# Side-chain preferences of a minibinder against a RelE/ParE family toxin

A tryptophan on a β-strand, in the company of two phenylalanines and a lysine, marks the site considered here. The target is a type II toxin-antitoxin system RelE/ParE family toxin from Bacteroidota, possibly a single domain of it, and the binder is a 94-residue helical minibinder.

Target sequence: MEKIFEVILSSTAIDSYEAIVEQIHARWGEKVANKFELKAFKTLEILKDKPFVFKEIDNYPNLRKGLVNKNCSFFYEVSSSQVQILFFWDNRQEPLFNE

Starting binder sequence: SEIVDALLGVHIALAEAIKRGAGLEEKQVVLERLRDVLRRHADTTEVVAKLMIRELVEQAEKLLEGSTDSPEARERYRRVYEEVKRLAAAIEAN

Backbone model:
Amino acid sequence: MEKIFEVILSSTAIDSYEAIVEQIHARWGEKVANKFELKAFKTLEILKDKPFVFKEIDNYPNLRKGLVNKNCSFFYEVSSSQVQILFFWDNRQEPLFNE
Amino acid sequence: SEIVDALLGVHIALAEAIKRGAGLEEKQVVLERLRDVLRRHADTTEVVAKLMIRELVEQAEKLLEGSTDSPEARERYRRVYEEVKRLAAAIEAN
């Protein structure tokens, strides 16, 4: 595919992203937070020419769920020339103590 | 939006309970908060809210499945979870 897509963050995406970065920074410090931000940037760069690389969301054919890492996903919409990032989501689904 | 903000608040509260290693009784309180949000916003059509609700329902199910709490605590949590799941399904259909 030769088409290049513009990647745009919604206000909800910016807010949720910043909240996650703040949590990472508070818990693990600046170095880990910067590493996360670099990974997120590289992941979004992939979408510029491979917007369909991540799996479709059931019942929402233009929406997809991507992964920054095993703990952080994001949701985005693909249109004819744009990828709009809707929000980022922290995937803390594993109990730490109840096993 | 109000529902998106409320859902983010529920998500944060649930994440904090998981981090503390809280039992199902404490997680049930957060799930009851989610139920109240869904009741208050039963008519929403916002796609972002629908996606957040899906994620929260899936997380709530995994917390029950992974729990070693008493049968009584698990049953109380399960009753709230089933109500949340029904409300979420209705919103999905909007």
């Amino acid at each position: 595919m030769e088409k290049i897509f513009e990647v745009i963050l919604s206000s909800t995406a910016i807010d949720s992203y910043e909240a996650i970065v703040e949590q990472i920074h508070a818990r693990w410090g600046e170095k880990v937070a910067n590493k996360f931000e670099l990974k997120a940037f590289k992941t979004l760069e992939i979408l510029k020419d491979k917007p369909f690389v991540f799996k479709e969301i059931d019942n929402y054919p233009n929406l997809r769920k991507g992964l920054v890492n095993k703990n952080c996903s994001f949701f985005y919409e693909v249109s004819s020339s744009q990828v709009q990032i809707l929000f980022f989501w922290d995937n803390r689904q594993e109990p730490l103590f109840n096993e | 939006s109000e529902i998106v903000d409320a859902l983010l608040g529920v998500h944060i509260a649930l994440a904090e309970a998981i981090k503390r290693g809280a039992g199902l009784e404490e997680k049930q309180v957060v799930l009851e908060r989610l139920r109240d949000v869904l009741r208050r916003h039963a008519d929403t059509t916002e796609v972002v809210a629908k996606l957040m609700i899906r994620e929260l329902v899936e997380q709530a199910e995994k917390l029950l499945e992974g729990s070693t709490d008493s049968p009584e605590a698990r049953e109380r949590y399960r009753r709230v979870y089933e109500e949340v799941k029904r409300l979420a399904a209705a919103i999905e259909a909007n």

All structures are predicted, and the binding outcomes are computed from their interfaces rather than measured. Each variant is built on and compared with the baseline, the best design up to that point.

## G21Q

G21Q adds a side chain at binder Gly21, a loop residue that grazes target Asn98. Relative to the baseline, the mutation seems to leave predicted complex formation unaffected. The glutamine finds no lasting partner on the target, which probably explains the result, and glycine stays.

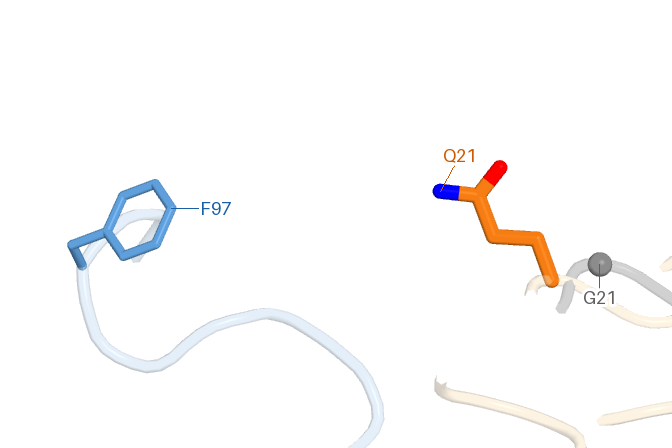
G21Q near target Phe97, with the old side chain in gray, the new one in orange and the target in blue. Each close-up shows one of several predicted models, with close polar atoms joined by dashes; the description keeps to bonds found in a majority of the models.

## E55H

Binder Glu55, on helix 3, forms a salt bridge with target Lys65 and lies against Phe75 and Trp89. Scoring E55H suggests much poorer binding. Histidine keeps the aromatic contacts but, being mostly neutral, forms no salt bridge. Losing a well-placed charge is likely part of the cost.

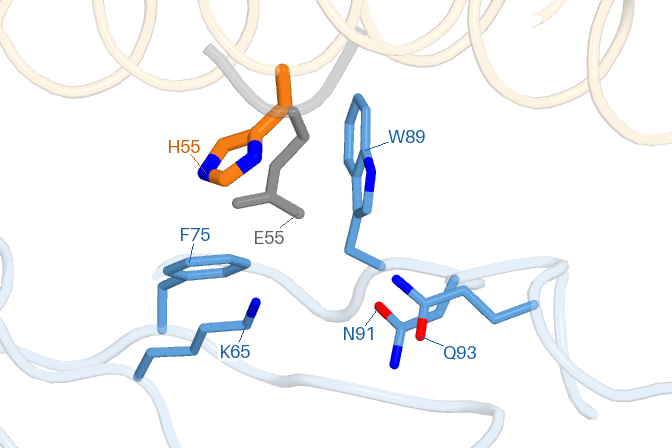
E55H among target Lys65, Phe75, Trp89, Asn91 and Gln93.

## H11W

H11W enlarges binder His11, which reaches from helix 1 to touch target Trp89 and hydrogen-bond to the Asp90 backbone. This variant is expected to show far weaker binding than the baseline. Tryptophan retains both interactions and also presses against target Ser16, Ile20 and Asp90. The contacts do not explain the loss, though the larger ring may crowd the site.

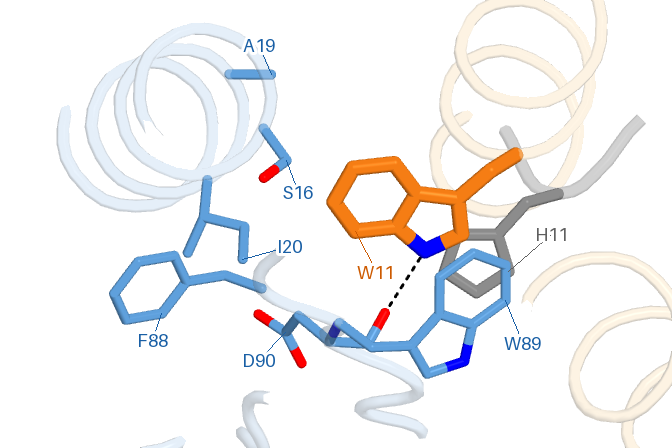
H11W with target Ser16, Ala19, Ile20, Phe88, Trp89 and Asp90.

## H11F

H11F replaces the same histidine, beside target Trp89 and Asp90, with a nonpolar ring. After this mutation, the binder is predicted to hold the target far more loosely than the baseline does. No reliable bound arrangement emerges, so new contacts cannot be assigned. Taken with H11W, the result suggests a need for a ring that is both compact and polar.

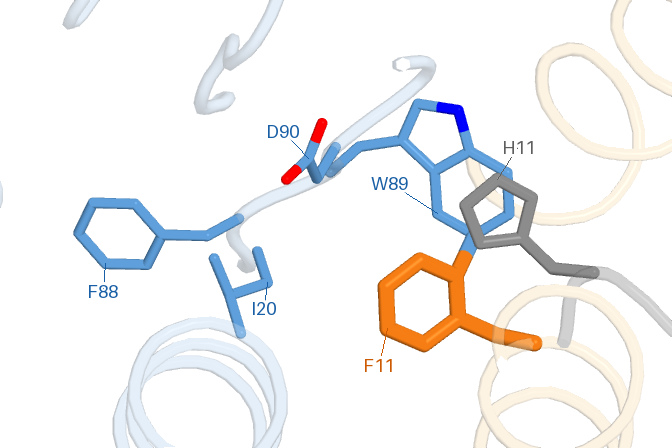
H11F with target Ile20, Phe88, Trp89 and Asp90.

## V48A

The mutation modeled here is V48A, which trims a binder helix 3 residue resting on target Phe87, and it appears to leave binding unaffected. Alanine still reaches Phe87, although binder Val47 loses touch with target Tyr60. The extra methyl groups seem dispensable, but with nothing gained, valine stays.

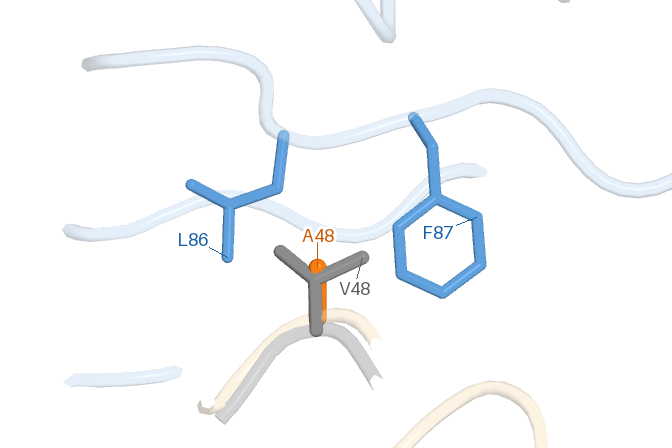
V48A beside target Leu86 and Phe87.

## K19G

K19G removes the side chain of binder Lys19, which lies on helix 1 against target Arg27. The binder with K19G is predicted to outbind the baseline by a wide margin, and it becomes the new baseline. Glycine makes no persistent target contact in this variant. The gain plausibly comes from relieving repulsion or crowding between two long, positively charged side chains, enough to offset glycine's usual cost in a helix.

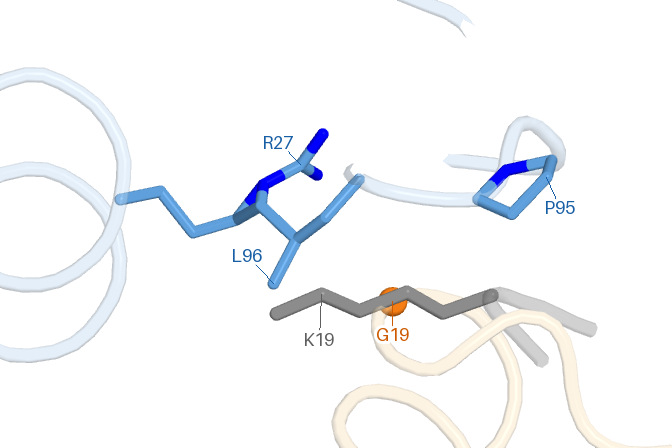
K19G near target Arg27, Pro95 and Leu96.

## I12V

Binder Ile12, on helix 1, contacts target Ala19. Relative to the baseline, I12V seems to make little difference to modeled complex formation. The shorter valine gives up that contact, while its backbone hydrogen-bonds to target Gln23. These changes may be minor or may cancel, and isoleucine is retained.

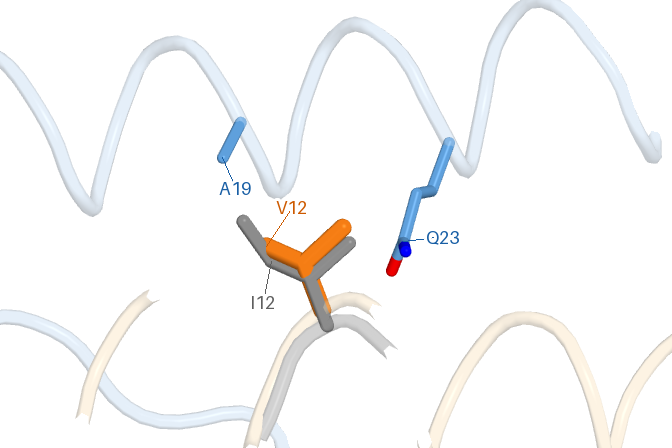
I12V facing target Ala19 and Gln23.

## M52L

Binder Met52 extends from helix 3 onto target Phe87 and Trp89. Scoring M52L suggests markedly poorer binding. Leucine touches the same rings, and binder Ala15, Glu16 and Ile18 gain contacts with target Asp90, Gln23 and Arg92, respectively. None of this accounts for the drop; perhaps a branched side chain fits the rings less well than flexible methionine.

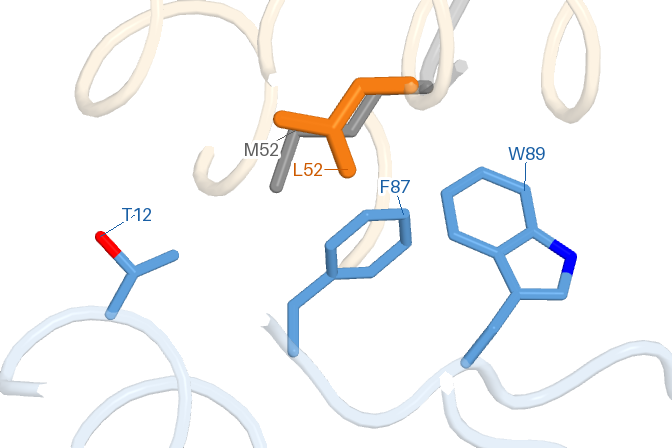
M52L with target Thr12, Phe87 and Trp89.

## M52A

M52A cuts the same methionine, which spans target Phe87 and Trp89, back to a methyl group. The variant is expected to bind much more weakly than the baseline. Alanine still meets Trp89 but falls short of Phe87, probably leaving a gap in the hydrophobic interface.

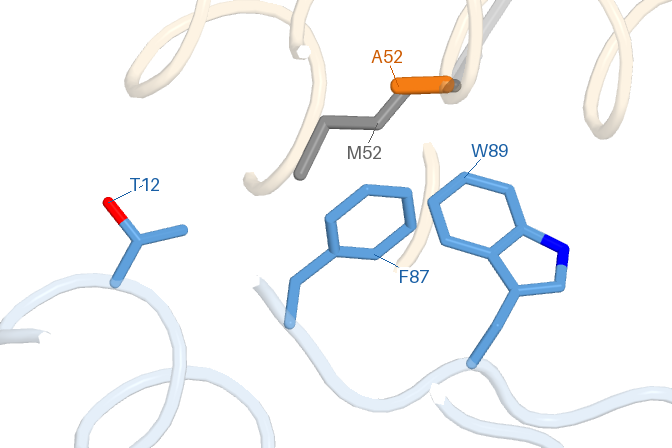
M52A with target Thr12, Phe87 and Trp89.

## E55D

E55D keeps the charge of binder Glu55, the partner of target Lys65, Phe75 and Trp89, but removes one methylene. After this mutation, the modeled binder holds the target far more loosely than the baseline does. Aspartate preserves the salt bridge and ring contacts and adds a hydrogen bond to Trp89, so the contacts offer no explanation. Charge alone seems insufficient, possibly because a shorter side chain makes these interactions only with strain.

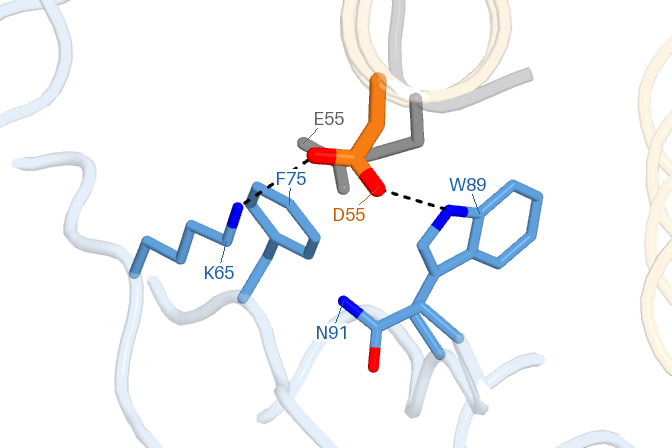
E55D among target Lys65, Phe75, Trp89 and Asn91.

## E55F

Modeled in this case is E55F, which puts an aromatic ring where the binder's glutamate meets target Lys65, Phe75 and Trp89, and it appears to impair binding. Phenylalanine lies against both rings but cannot pair with the lysine. New contacts from binder Leu8, Ala15 and Ile18 to target Asp15, Asp90 and Arg92, respectively, apparently fail to make up for the glutamate.

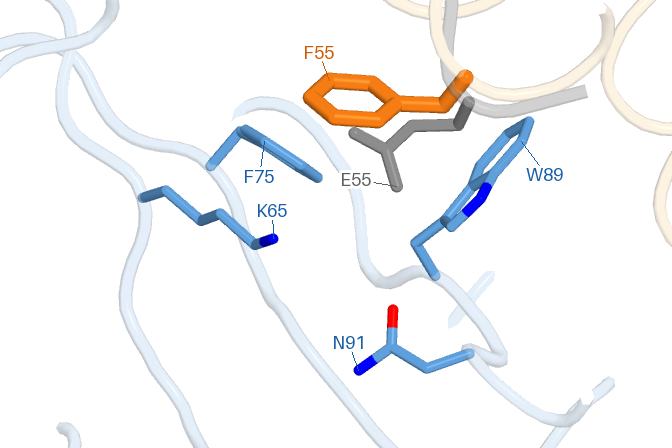
E55F among target Lys65, Phe75, Trp89 and Asn91.

## M52W

M52W adds bulk where binder Met52 meets target Phe87 and Trp89. The binder with M52W is predicted to underperform the baseline severely. Tryptophan keeps those contacts and reaches target Thr12 and Ser16, while binder Leu8 picks up target Asp15 and binder Val48 picks up target Leu86. Since smaller, branched and larger replacements all fare badly, shape probably matters more here than the extent of contact.

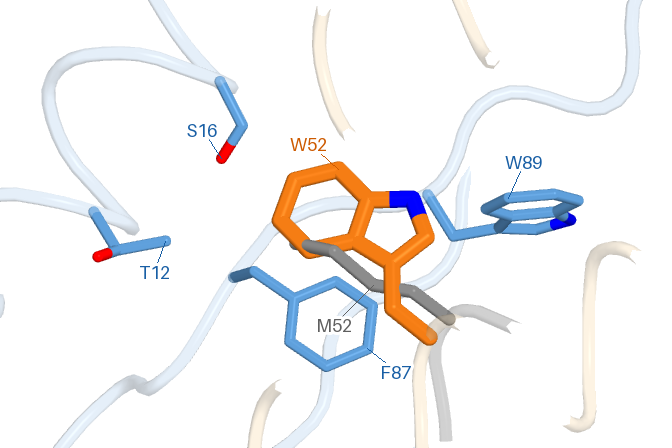
M52W with target Thr12, Ser16, Phe87 and Trp89.

## L63Y

Binder Leu63, on helix 3, only brushes target Gln93. Relative to the baseline, L63Y seems neither to favor nor to disfavor predicted complex formation. Tyrosine has no stable target contact, although binder Gln59 gains a hydrogen bond to target Trp89. The position is likely too peripheral to matter much, and leucine stays.

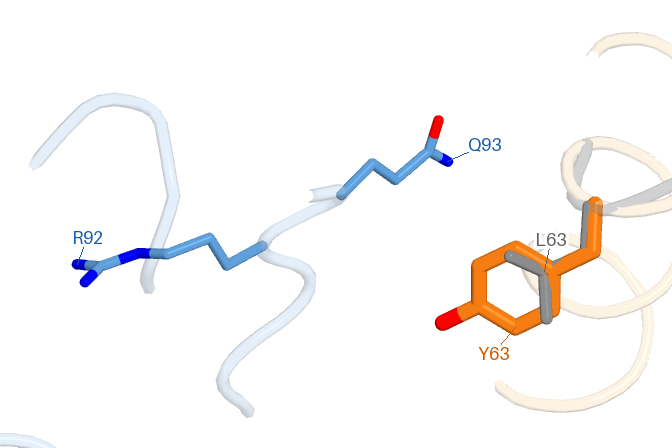
L63Y near target Arg92 and Gln93.

## E55M

E55M places a flexible, uncharged side chain where binder Glu55 engages target Lys65, Phe75 and Trp89. Scoring suggests poorer binding. Methionine keeps the ring contacts without the salt bridge, and binder Leu8, Val48 and Arg54 gain contacts with target Asp15, Leu86 and Tyr60, respectively. Methionine and phenylalanine cost less than aspartate, which suggests that reach and packing matter alongside charge.

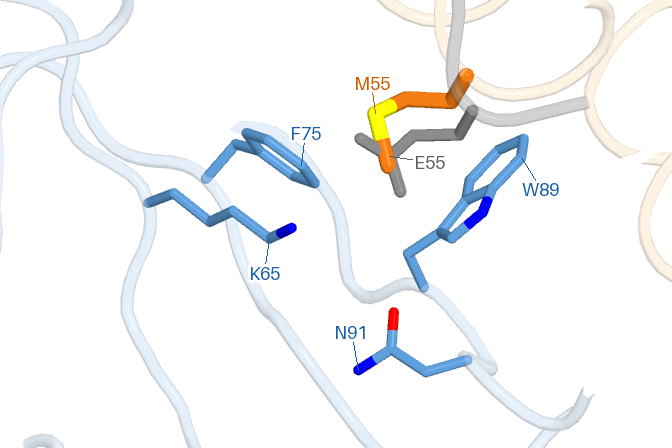
E55M among target Lys65, Phe75, Trp89 and Asn91.

## E92K

E92K reverses the charge of binder Glu92, a helix 4 residue hydrogen-bonded to target Tyr60. The variant is expected to show binding on par with the baseline. Lysine does not engage the target, while binder Gln59 gains a hydrogen bond to the backbone of target Asp90. The lost bond may be weak or compensated, and the mutation is not kept.

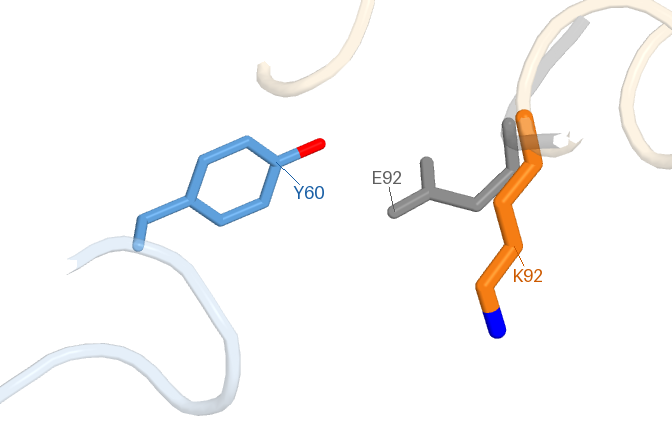
E92K near target Tyr60.

## L51F

Binder Leu51, on helix 3, nestles among target Ile57, Tyr60 and Phe87. After L51F, the binder is computed to grip the target much more loosely than the baseline does. Phenylalanine keeps these neighbors and adds target Phe75, so no lost contact explains the result. The rigid ring may be too large for a hollow that suits leucine.

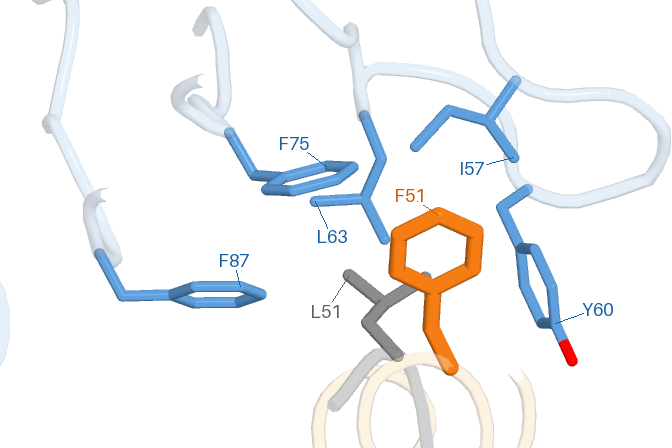
L51F among target Ile57, Tyr60, Leu63, Phe75 and Phe87.

## K62R

K62R alters binder Lys62, a helix 3 residue that only skims target Gln93 in the baseline. As modeled, it appears to leave binding unchanged. Arginine settles more fully against Gln93, but this contact probably contributes little, and lysine is retained.

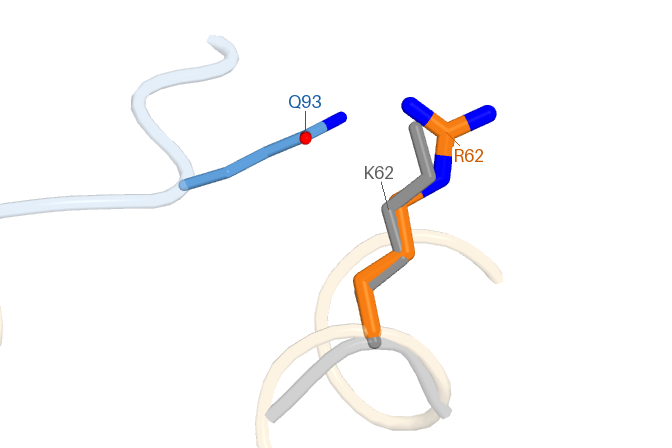
K62R beside target Gln93.

## E25D

E25D shortens binder Glu25, a helix 2 residue with no sustained target contact. The binder with E25D is predicted to outbind the baseline, and the mutation is carried forward with K19G. Aspartate also stays clear of the target, so the contacts do not explain the gain. An indirect effect on the binder's own conformation is possible.

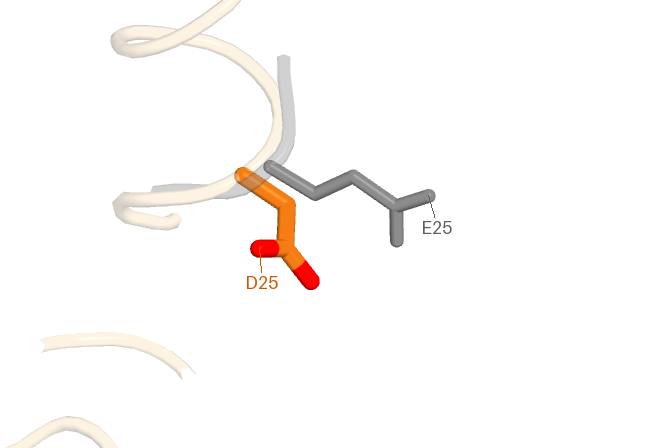
E25D, with no target residue close enough to be drawn.

## A15Q

Binder Ala15, on helix 1, makes only glancing contact with target Gln23 and Asp90. Relative to the baseline, A15Q seems to favor predicted complex formation, and it is kept. Glutamine lies against target Asp90 and hydrogen-bonds to the backbone of Asp90 and Arg92, while binder Leu63 settles onto target Gln93. The amide, able to both donate and accept hydrogen bonds, likely secures a loop that alanine scarcely reaches.

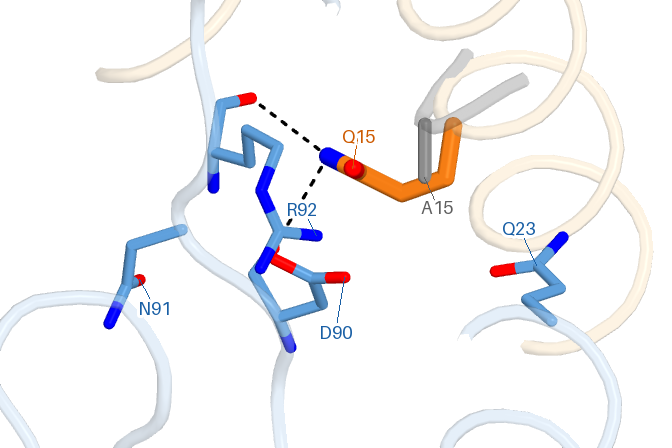
A15Q with target Gln23, Asp90, Asn91 and Arg92.

## A15Q+K19G+E25D

The best design overall is A15Q+K19G+E25D. It has a confidently modeled interface and is predicted to bind far better than the starting design.

Final binder sequence: SEIVDALLGVHIALQEAIGRGAGLDEKQVVLERLRDVLRRHADTTEVVAKLMIRELVEQAEKLLEGSTDSPEARERYRRVYEEVKRLAAAIEAN

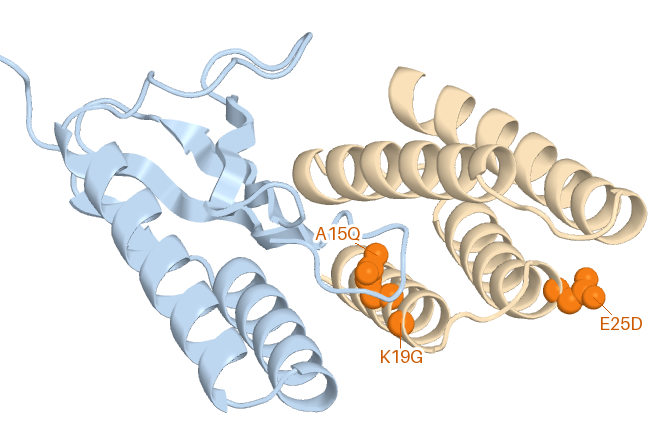
The whole final complex, with the target in pale blue, the binder in pale orange and the side chains that differ from the start as orange spheres.

The predictions favor a binder that surrounds target Trp89 and its aromatic neighbors with closely fitted side chains. On binder helix 3, that means leucine at 51 against target Ile57, Tyr60 and Phe87, and flexible methionine at 52 across Phe87 and Trp89. Binder position 55 does best with glutamate, which seems to combine the length to lie along target Phe75 and Trp89 with the charge to pair with Lys65.

On binder helix 1, the predictions favor a compact, polar histidine at 11 and a glutamine at 15, both hydrogen-bonded to the backbone of the target loop beginning at Asp90. Glycine is preferred to lysine at binder position 19, opposite target Arg27, and aspartate to glutamate at 25, for reasons that remain unclear. Binder positions 12, 21, 48, 62, 63 and 92 each tolerate the one substitution tried.

The predictions argue against a long, positive side chain beside target Arg27, larger aromatic rings at binder positions 11, 51 and 52, a shortened or branched residue at 52, and a shortened or uncharged one at 55. Several disfavored variants touch more of the target than their baseline does, so fit appears to be a better guide at this site than added contact.